# Editing a nanobody against a Burkholderiales glutaredoxin family protein

This site asks a binder to handle two kinds of chemistry side by side. Charged and polar helix residues sit near hydrophobic strands and loops with exposed backbone, so covering the greasy surface must not leave polar groups without partners. The target is a glutaredoxin family protein from Burkholderiales, possibly one domain of it, and the binder is a nanobody.

Target sequence: MTSAEASARPGKRWREWLALALAAGVGWGASQFWGARQAEQARAELAARARPGEILMFSATWCGVCKQAHRWLQEAGVPYLACEVDVDPQCRERWQALGGGGTPLFLVKGQTVLGFRPERLAEALKDAGAAPR

Starting nanobody: QVQLVESGGGLVQSGDSLRLSCTASGRTDSIPLMGWYRQAPGKRRELVADITSGGNTIYADSVKGRFTISRDNTKDTVYLQMNSLKPEDTAVYYCNALDAADARHYWGKGTQVTVSS

Here is the predicted structure of the unmutated complex.
Amino acid sequence: MTSAEASARPGKRWREWLALALAAGVGWGASQFWGARQAEQARAELAARARPGEILMFSATWCGVCKQAHRWLQEAGVPYLACEVDVDPQCRERWQALGGGGTPLFLVKGQTVLGFRPERLAEALKDAGAAPR
Amino acid sequence: QVQLVESGGGLVQSGDSLRLSCTASGRTDSIPLMGWYRQAPGKRRELVADITSGGNTIYADSVKGRFTISRDNTKDTVYLQMNSLKPEDTAVYYCNALDAADARHYWGKGTQVTVSS
């Protein structure tokens, strides 16, 4: 039998650990709230601002992220034009002229966005009017 | 069906400017993308510039800074302003339109541009 019972006071230290855990939990919760709010803002902004012909998506028929982007944009009611780089030679040439590098590649009012990131698409629409490339 | 008519080609000297036009007719209510391709003798047809109905533009590297594409949606017309022309720009220039309704590319008959040194 160990006799190391100590007369340790559990008061202040465990409450400080609880406060640290609570602060970490609040920080985690605030981060999740801001992420969800940014996604909601991007969806609403794209649905409200995007006009026909302003978003061109370079896609590929085998590309899983491209399928996700198609579904998301259609469900959000965002107008966009897409072409398939793997089967349309004119699409492929246009995609290569923008640097290629993967799919999906978006052209939004003169700005390119590689990958499907709705907040980046919304930012590109807001920054419209930047000097053409 | 969509018909494309190019105009504005001709013979010019190196350093000159030239403006091409292409007007779409027929079923024109859904043409999201129009542009210009060119083909020099003995070479493959290549992209020069494209423009969407929303104003997005794409340029080939060889023409960036010298050529400007623009579009008047009320006239279904696309323009190519070609500045600082070089003999290497000599080609037949073709208008292209993508019709979203049938997902088909339509081509004009072409207009010759010749740049002498």

Every structure and outcome here is a model's prediction, with no experimental test behind it. Numbering is sequential along each chain rather than by an antibody scheme.

In the starting model, binder D50 formed a salt bridge with target R94, and binder Y37 and N96 hydrogen-bonded to the same arginine. CDR2 reached across to the target's strands and loops. Each mutant was compared with the parent sequence, meaning the best design up to that point.

## G54N

The predicted effect of G54N was negative. Binder G54, in CDR2, had made a backbone-to-backbone hydrogen bond with target G53, and the mutant could not be placed reliably. The turn may need glycine's conformational freedom, or lack room for a side chain.

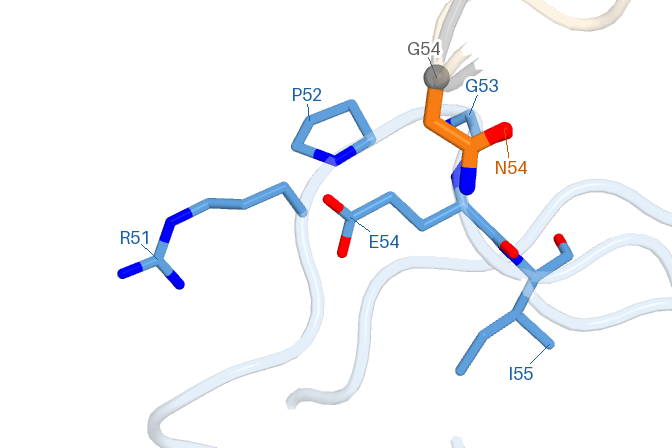
G54N overlaid on the parent pose near target P52, G53 and E54, with the old side chain gray, the new one orange and target residues blue. Throughout, dashed lines are the polar contacts of just the one model drawn; the discussion ignores those that don't recur across predictions.

## I58L

I58L was expected to be a much weaker binder. The CDR2 isoleucine had rested against target R94, L98 and L107, whereas leucine gave no dependable binding mode. The two are similarly hydrophobic, which suggests that the position of the branch mattered.

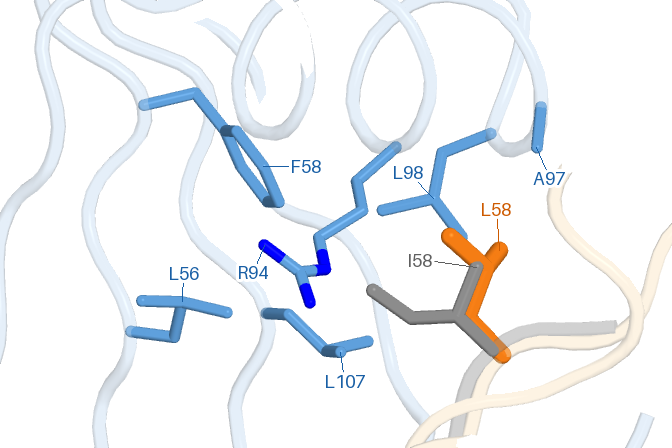
I58L overlaid on the parent pose, with target R94, L98 and L107.

## I58Q

With I58Q, the predicted effect was strongly negative. The model settled on no clear arrangement. A polar amide was probably a poor replacement for isoleucine against the target's two leucines and the aliphatic stem of its R94.

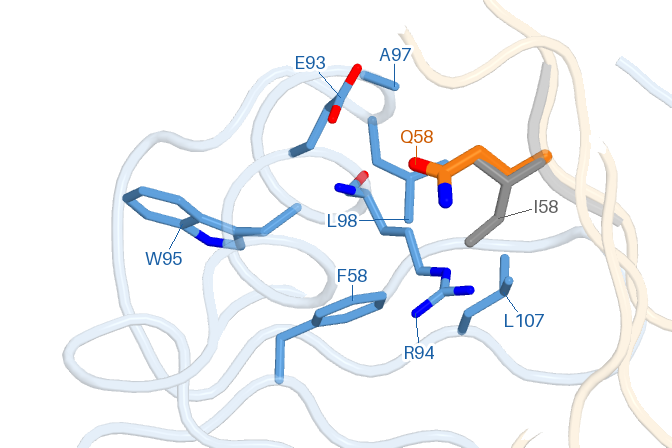
I58Q superposed on the parent pose beside target R94, L98 and L107.

## N56K

N56K was expected to bind far more weakly. Binder N56, in CDR2, had hydrogen-bonded to the backbone of target E54, L107, K109 and G110, while the lysine mutant's position was uncertain. A short amide can both donate and accept hydrogen bonds, which a long, donor-only lysine presumably could not reproduce.

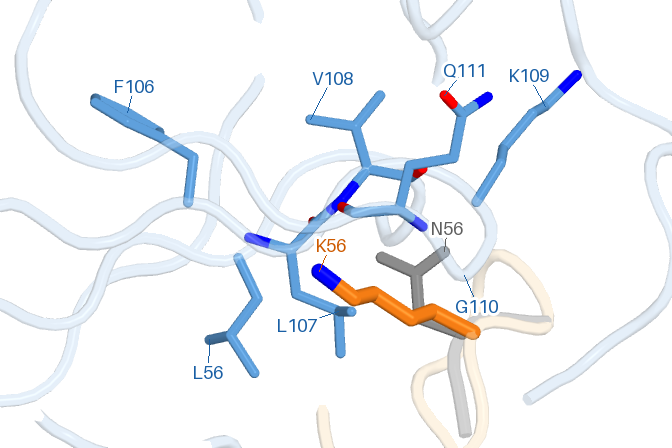
N56K overlaid on the parent pose near target L107, K109 and G110.

## T57I

The predicted effect of T57I was positive, and it became the parent sequence. Old and new side chains at this CDR2 position only grazed target L107. Nearby, the backbone of target G53 lost its hydrogen bond to binder G54 and gained one to binder N56. Direct packing did not explain the gain, though the loop may have settled differently.

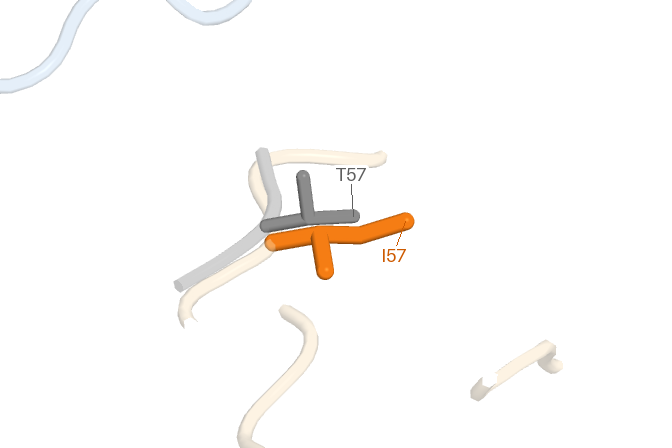
T57I, with no target residue close enough to be drawn.

## P32I/L33N/I58L

P32I/L33N/I58L had a large negative predicted effect. In CDR1, P32 had lain against target L81 and L33 against target L81 and R94, but the mutant had no trustworthy pose. I58L had already been damaging alone, so the CDR1 edits could not be judged.

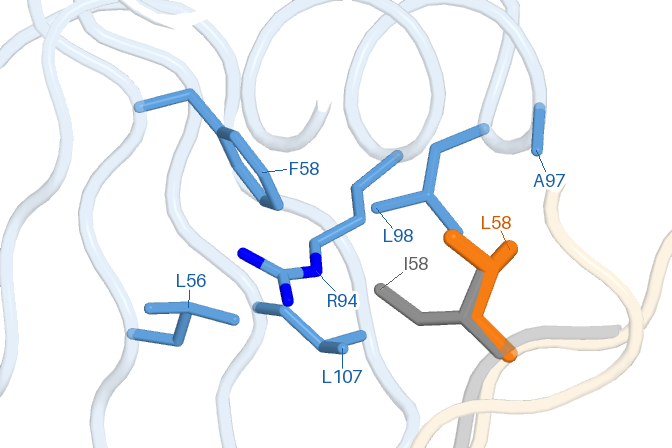
The I58L edit of this mutant overlaid on the parent pose, near target R94, L98 and L107.

## G54D

A much weaker binder was expected from G54D. Binder G54 now only brushed target P52, G53 and E54, yet aspartate left the complex poorly defined. As with asparagine, the turn may not have tolerated a side chain, and repulsion from target E54 could have added to the cost.

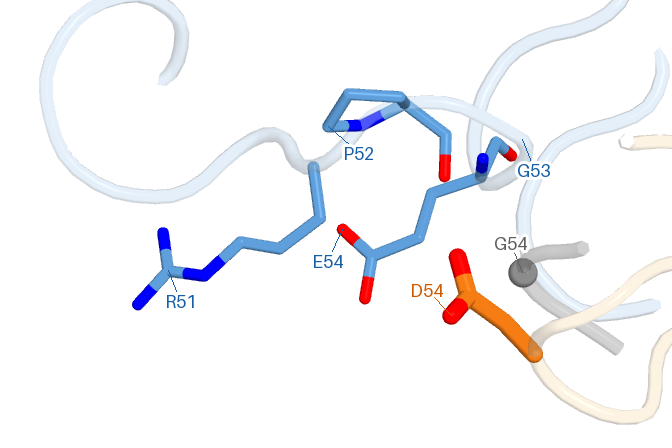
G54D beside target P52, G53 and E54.

## D50L

For D50L, the predicted effect was sharply negative. This CDR2 aspartate had packed against target R94 and paired with its charge, and no convincing pose emerged without it. Leucine is similar in size, so the missing carboxylate was the likely cause.

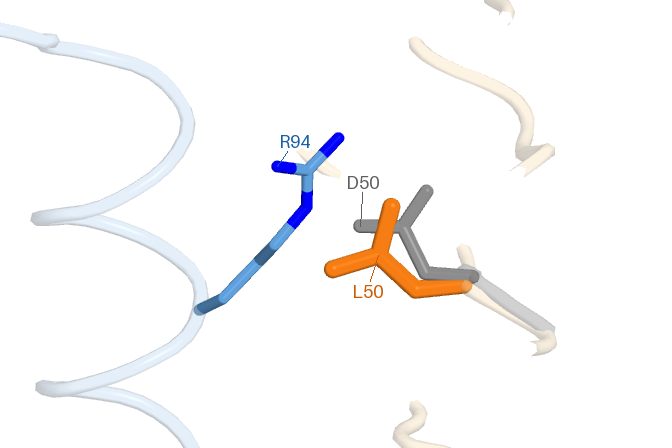
D50L overlaid on the parent pose next to target R94.

## N56T

N56T was expected to be a far weaker binder. The asparagine's hydrogen bonds to the target backbone disappeared, as did its packing on target L107, leaving threonine just within reach of target G110. Binder I58 also lost contact with target R94. Polarity alone seemed insufficient without the amide's reach and geometry.

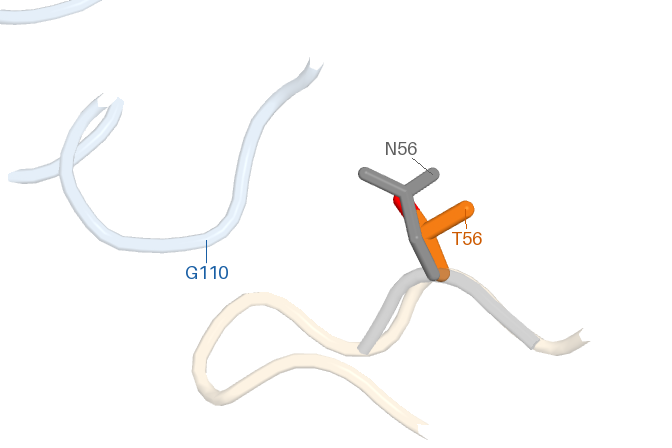
N56T near target G110, with the old binder laid onto the new pose.

## P32Y/G55T/N56L

The predicted effect of P32Y/G55T/N56L was heavily negative. Binder P32 had contacted target L81, binder G55 had skimmed target G53, and binder N56 had held the target backbone. The mutant could not be positioned with confidence. Losing the amide fitted the earlier results at 56, although the other edits may have contributed.

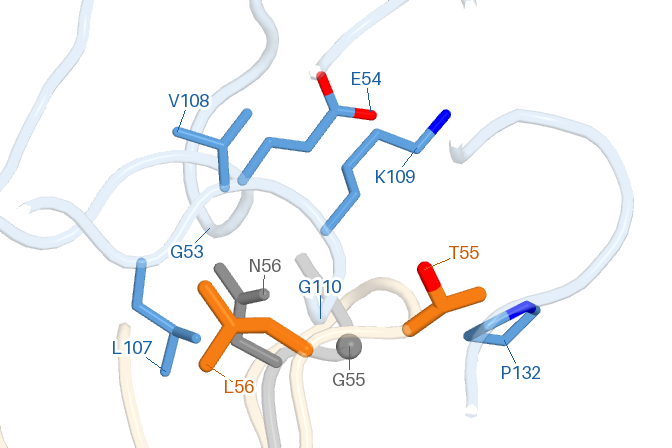
N56L and G55T near target G53, E54, L107, K109 and G110.

## I58V

I58V was expected to be a weaker binder. Valine kept the contact with target L98 but no longer packed against target R94 or L107. The hydrogen bonds from binder N56 to target G53 and from binder H105 to target D88 also went. Keeping the beta branch apparently preserved part of the fit, but valine was one carbon short.

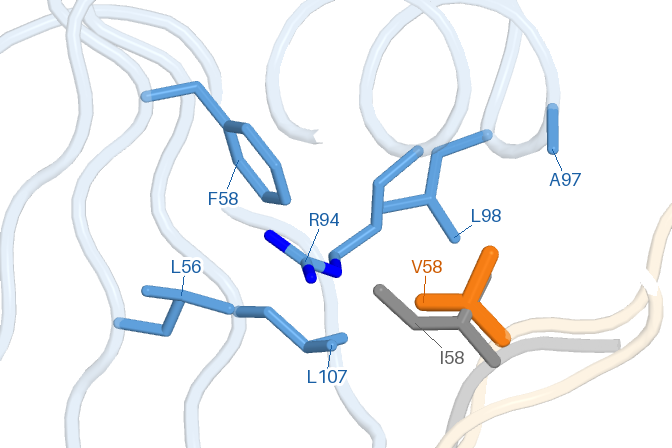
I58V among target R94, L98 and L107.

## H105N

H105N had a positive predicted effect and was carried forward. At this CDR3 position, histidine and asparagine both hydrogen-bonded to target D88 and lay against target Q90. The smaller amide may have fitted more comfortably, but the contacts did not reveal why.

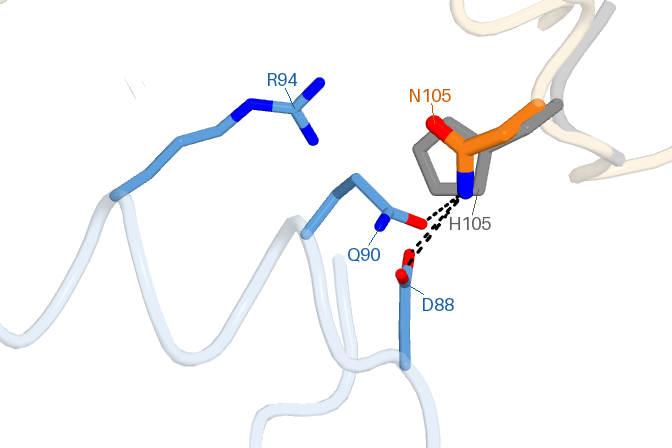
H105N with target D88, Q90 and R94.

## T52H

T52H was expected to bind much more weakly. Histidine kept this CDR2 position's hydrogen bond to the backbone of target G53, but leaned on target E54 and K109 instead of G53, and the nanobody shifted. Binder P32 and N56 picked up contacts with target G53 and G110, respectively. Meanwhile, binder P32 and L33 left target L81, and binder L47 lost its backbone hydrogen bond to target E93. The new contacts apparently did not repay those losses.

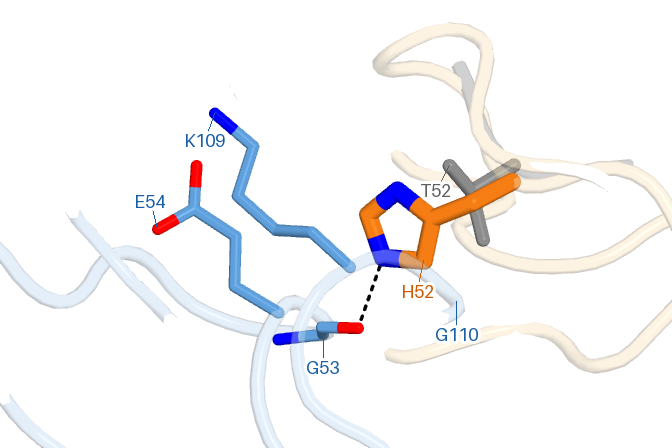
T52H near target G53, E54 and K109, with the old binder laid onto the new pose.

## D50E/L98I/N105D

For D50E/L98I/N105D, the predicted effect was very negative. No reliable pose replaced the parent's, in which binder D50 met target R94, binder L98 in CDR3 met target L81, and binder N105 met target D88 and Q90. Glutamate may have overshot the salt bridge, and D105 may have repelled target D88, but the edits were not separated.

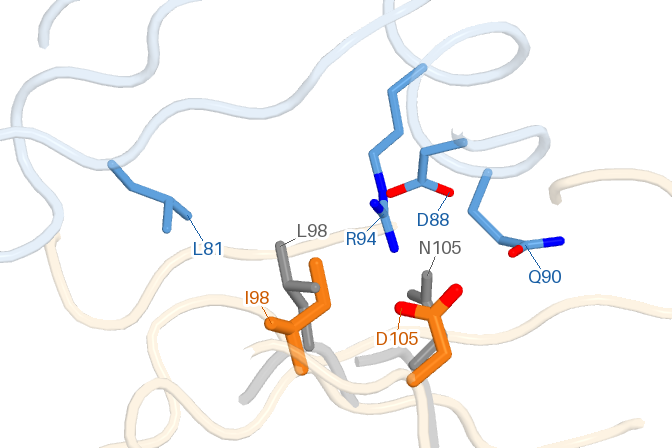
N105D and L98I overlaid on the parent pose, with target L81, D88, Q90 and R94.

## A100K

A100K gave what was expected to be a much weaker binder. The CDR3 alanine had been at the fringe of target L81, and lysine made only glancing contact with target Y80. These contacts did not account for so large a loss.

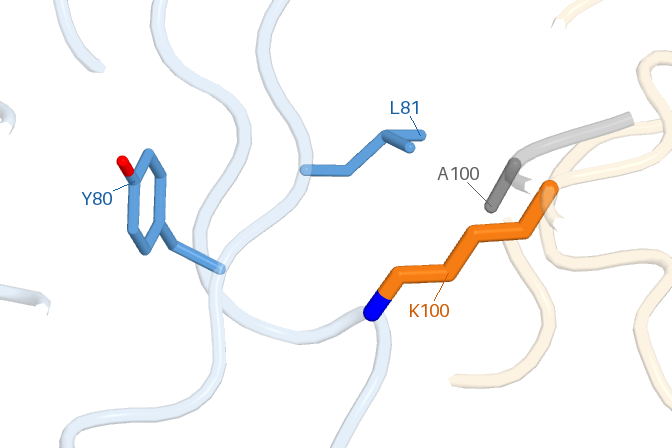
A100K beside target Y80 and L81.

## L33I/T52Y/L98D

L33I/T52Y/L98D was expected to be a stronger binder and became the parent sequence. Binder I33 kept contact with target R94 but gave up target L81. Binder Y52 traded threonine's contacts with target G53 for packing on target L56 and L81. Binder D98, whose leucine predecessor had also touched target L81, formed a salt bridge with target R94.

Elsewhere, binder Y37 and N96 gained hydrogen bonds to target Q90, and binder N56 reached target L56. The binder's P32, N56 and W107 lost contacts with target L81, G53 and Q90, respectively. Tyrosine may have taken over the hydrophobic patch, freeing position 98 to pair with the arginine, but no edit could be credited alone.

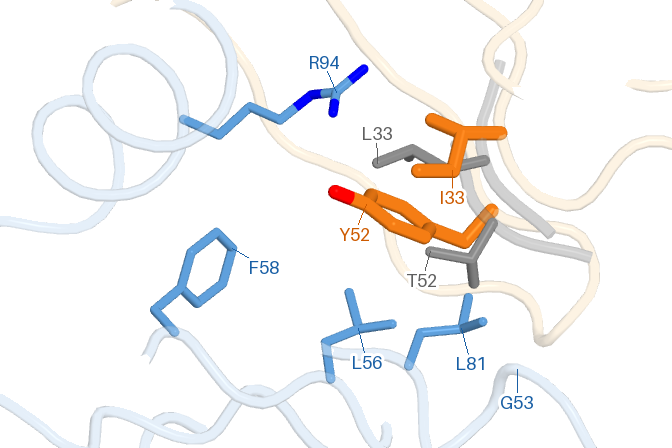
T52Y and L33I with target G53, L56, L81 and R94.

## Y52D

The predicted effect of Y52D was strongly negative. With the ring that covered target L56 and L81 removed, the model found no secure placement. A short, charged side chain probably could not shield those leucines. This supported a role for Y52 without showing that it alone caused the previous gain.

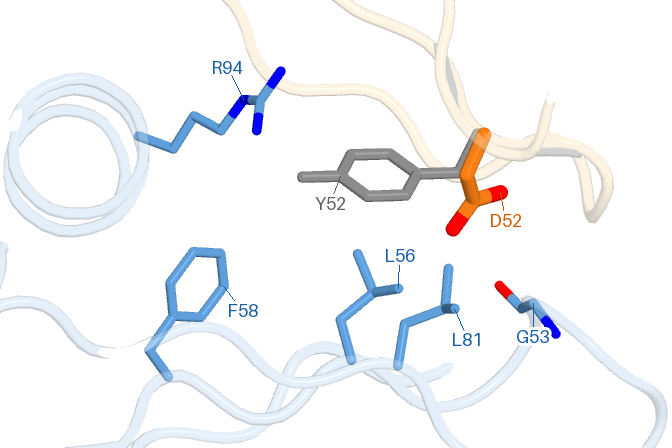
Y52D overlaid on the parent pose near target L56 and L81.

## The resulting design and what the target wants

The best design carried L33I/T52Y/T57I/L98D/H105N. It had a confidently modelled interface and was expected to be a much stronger binder than the starting nanobody.

Final sequence: QVQLVESGGGLVQSGDSLRLSCTASGRTDSIPIMGWYRQAPGKRRELVADIYSGGNIIYADSVKGRFTISRDNTKDTVYLQMNSLKPEDTAVYYCNADDAADARNYWGKGTQVTVSS

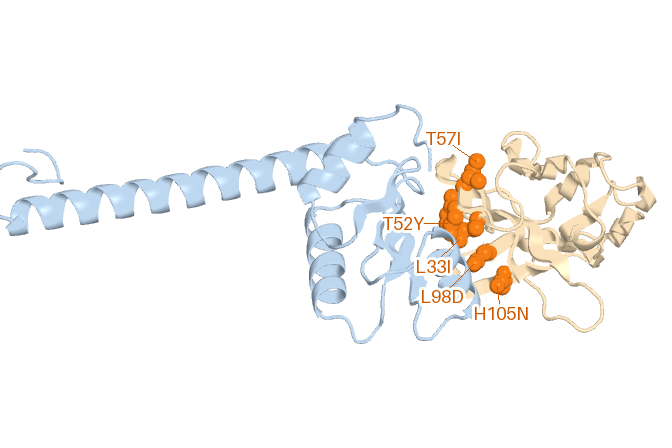
The final complex, with the target pale blue, the binder pale orange and side chains that differ from the start as orange spheres.

The predictions favored surrounding target R94 with carboxylates from binder D50 and D98, and with hydrophobic packing from binder I33, L47 and I58. Target Q90 took hydrogen bonds from binder Y37, N96 and N105. On the strands, the models favored isoleucine at binder 58 against target L98 and L107, and tyrosine at binder 52 over target L56 and L81, at least alongside I33 and D98. The exposed target backbone suited the amide of binder N56, with glycine kept at 54 and isoleucine preferred over threonine at 57.

The predictions argued against removing the charge at binder 50, replacing N56 or G54, putting histidine or aspartate at 52, and placing lysine at 100. Even leucine or valine in place of binder I58 was disfavored, so side-chain shape appeared to matter as well as chemical class.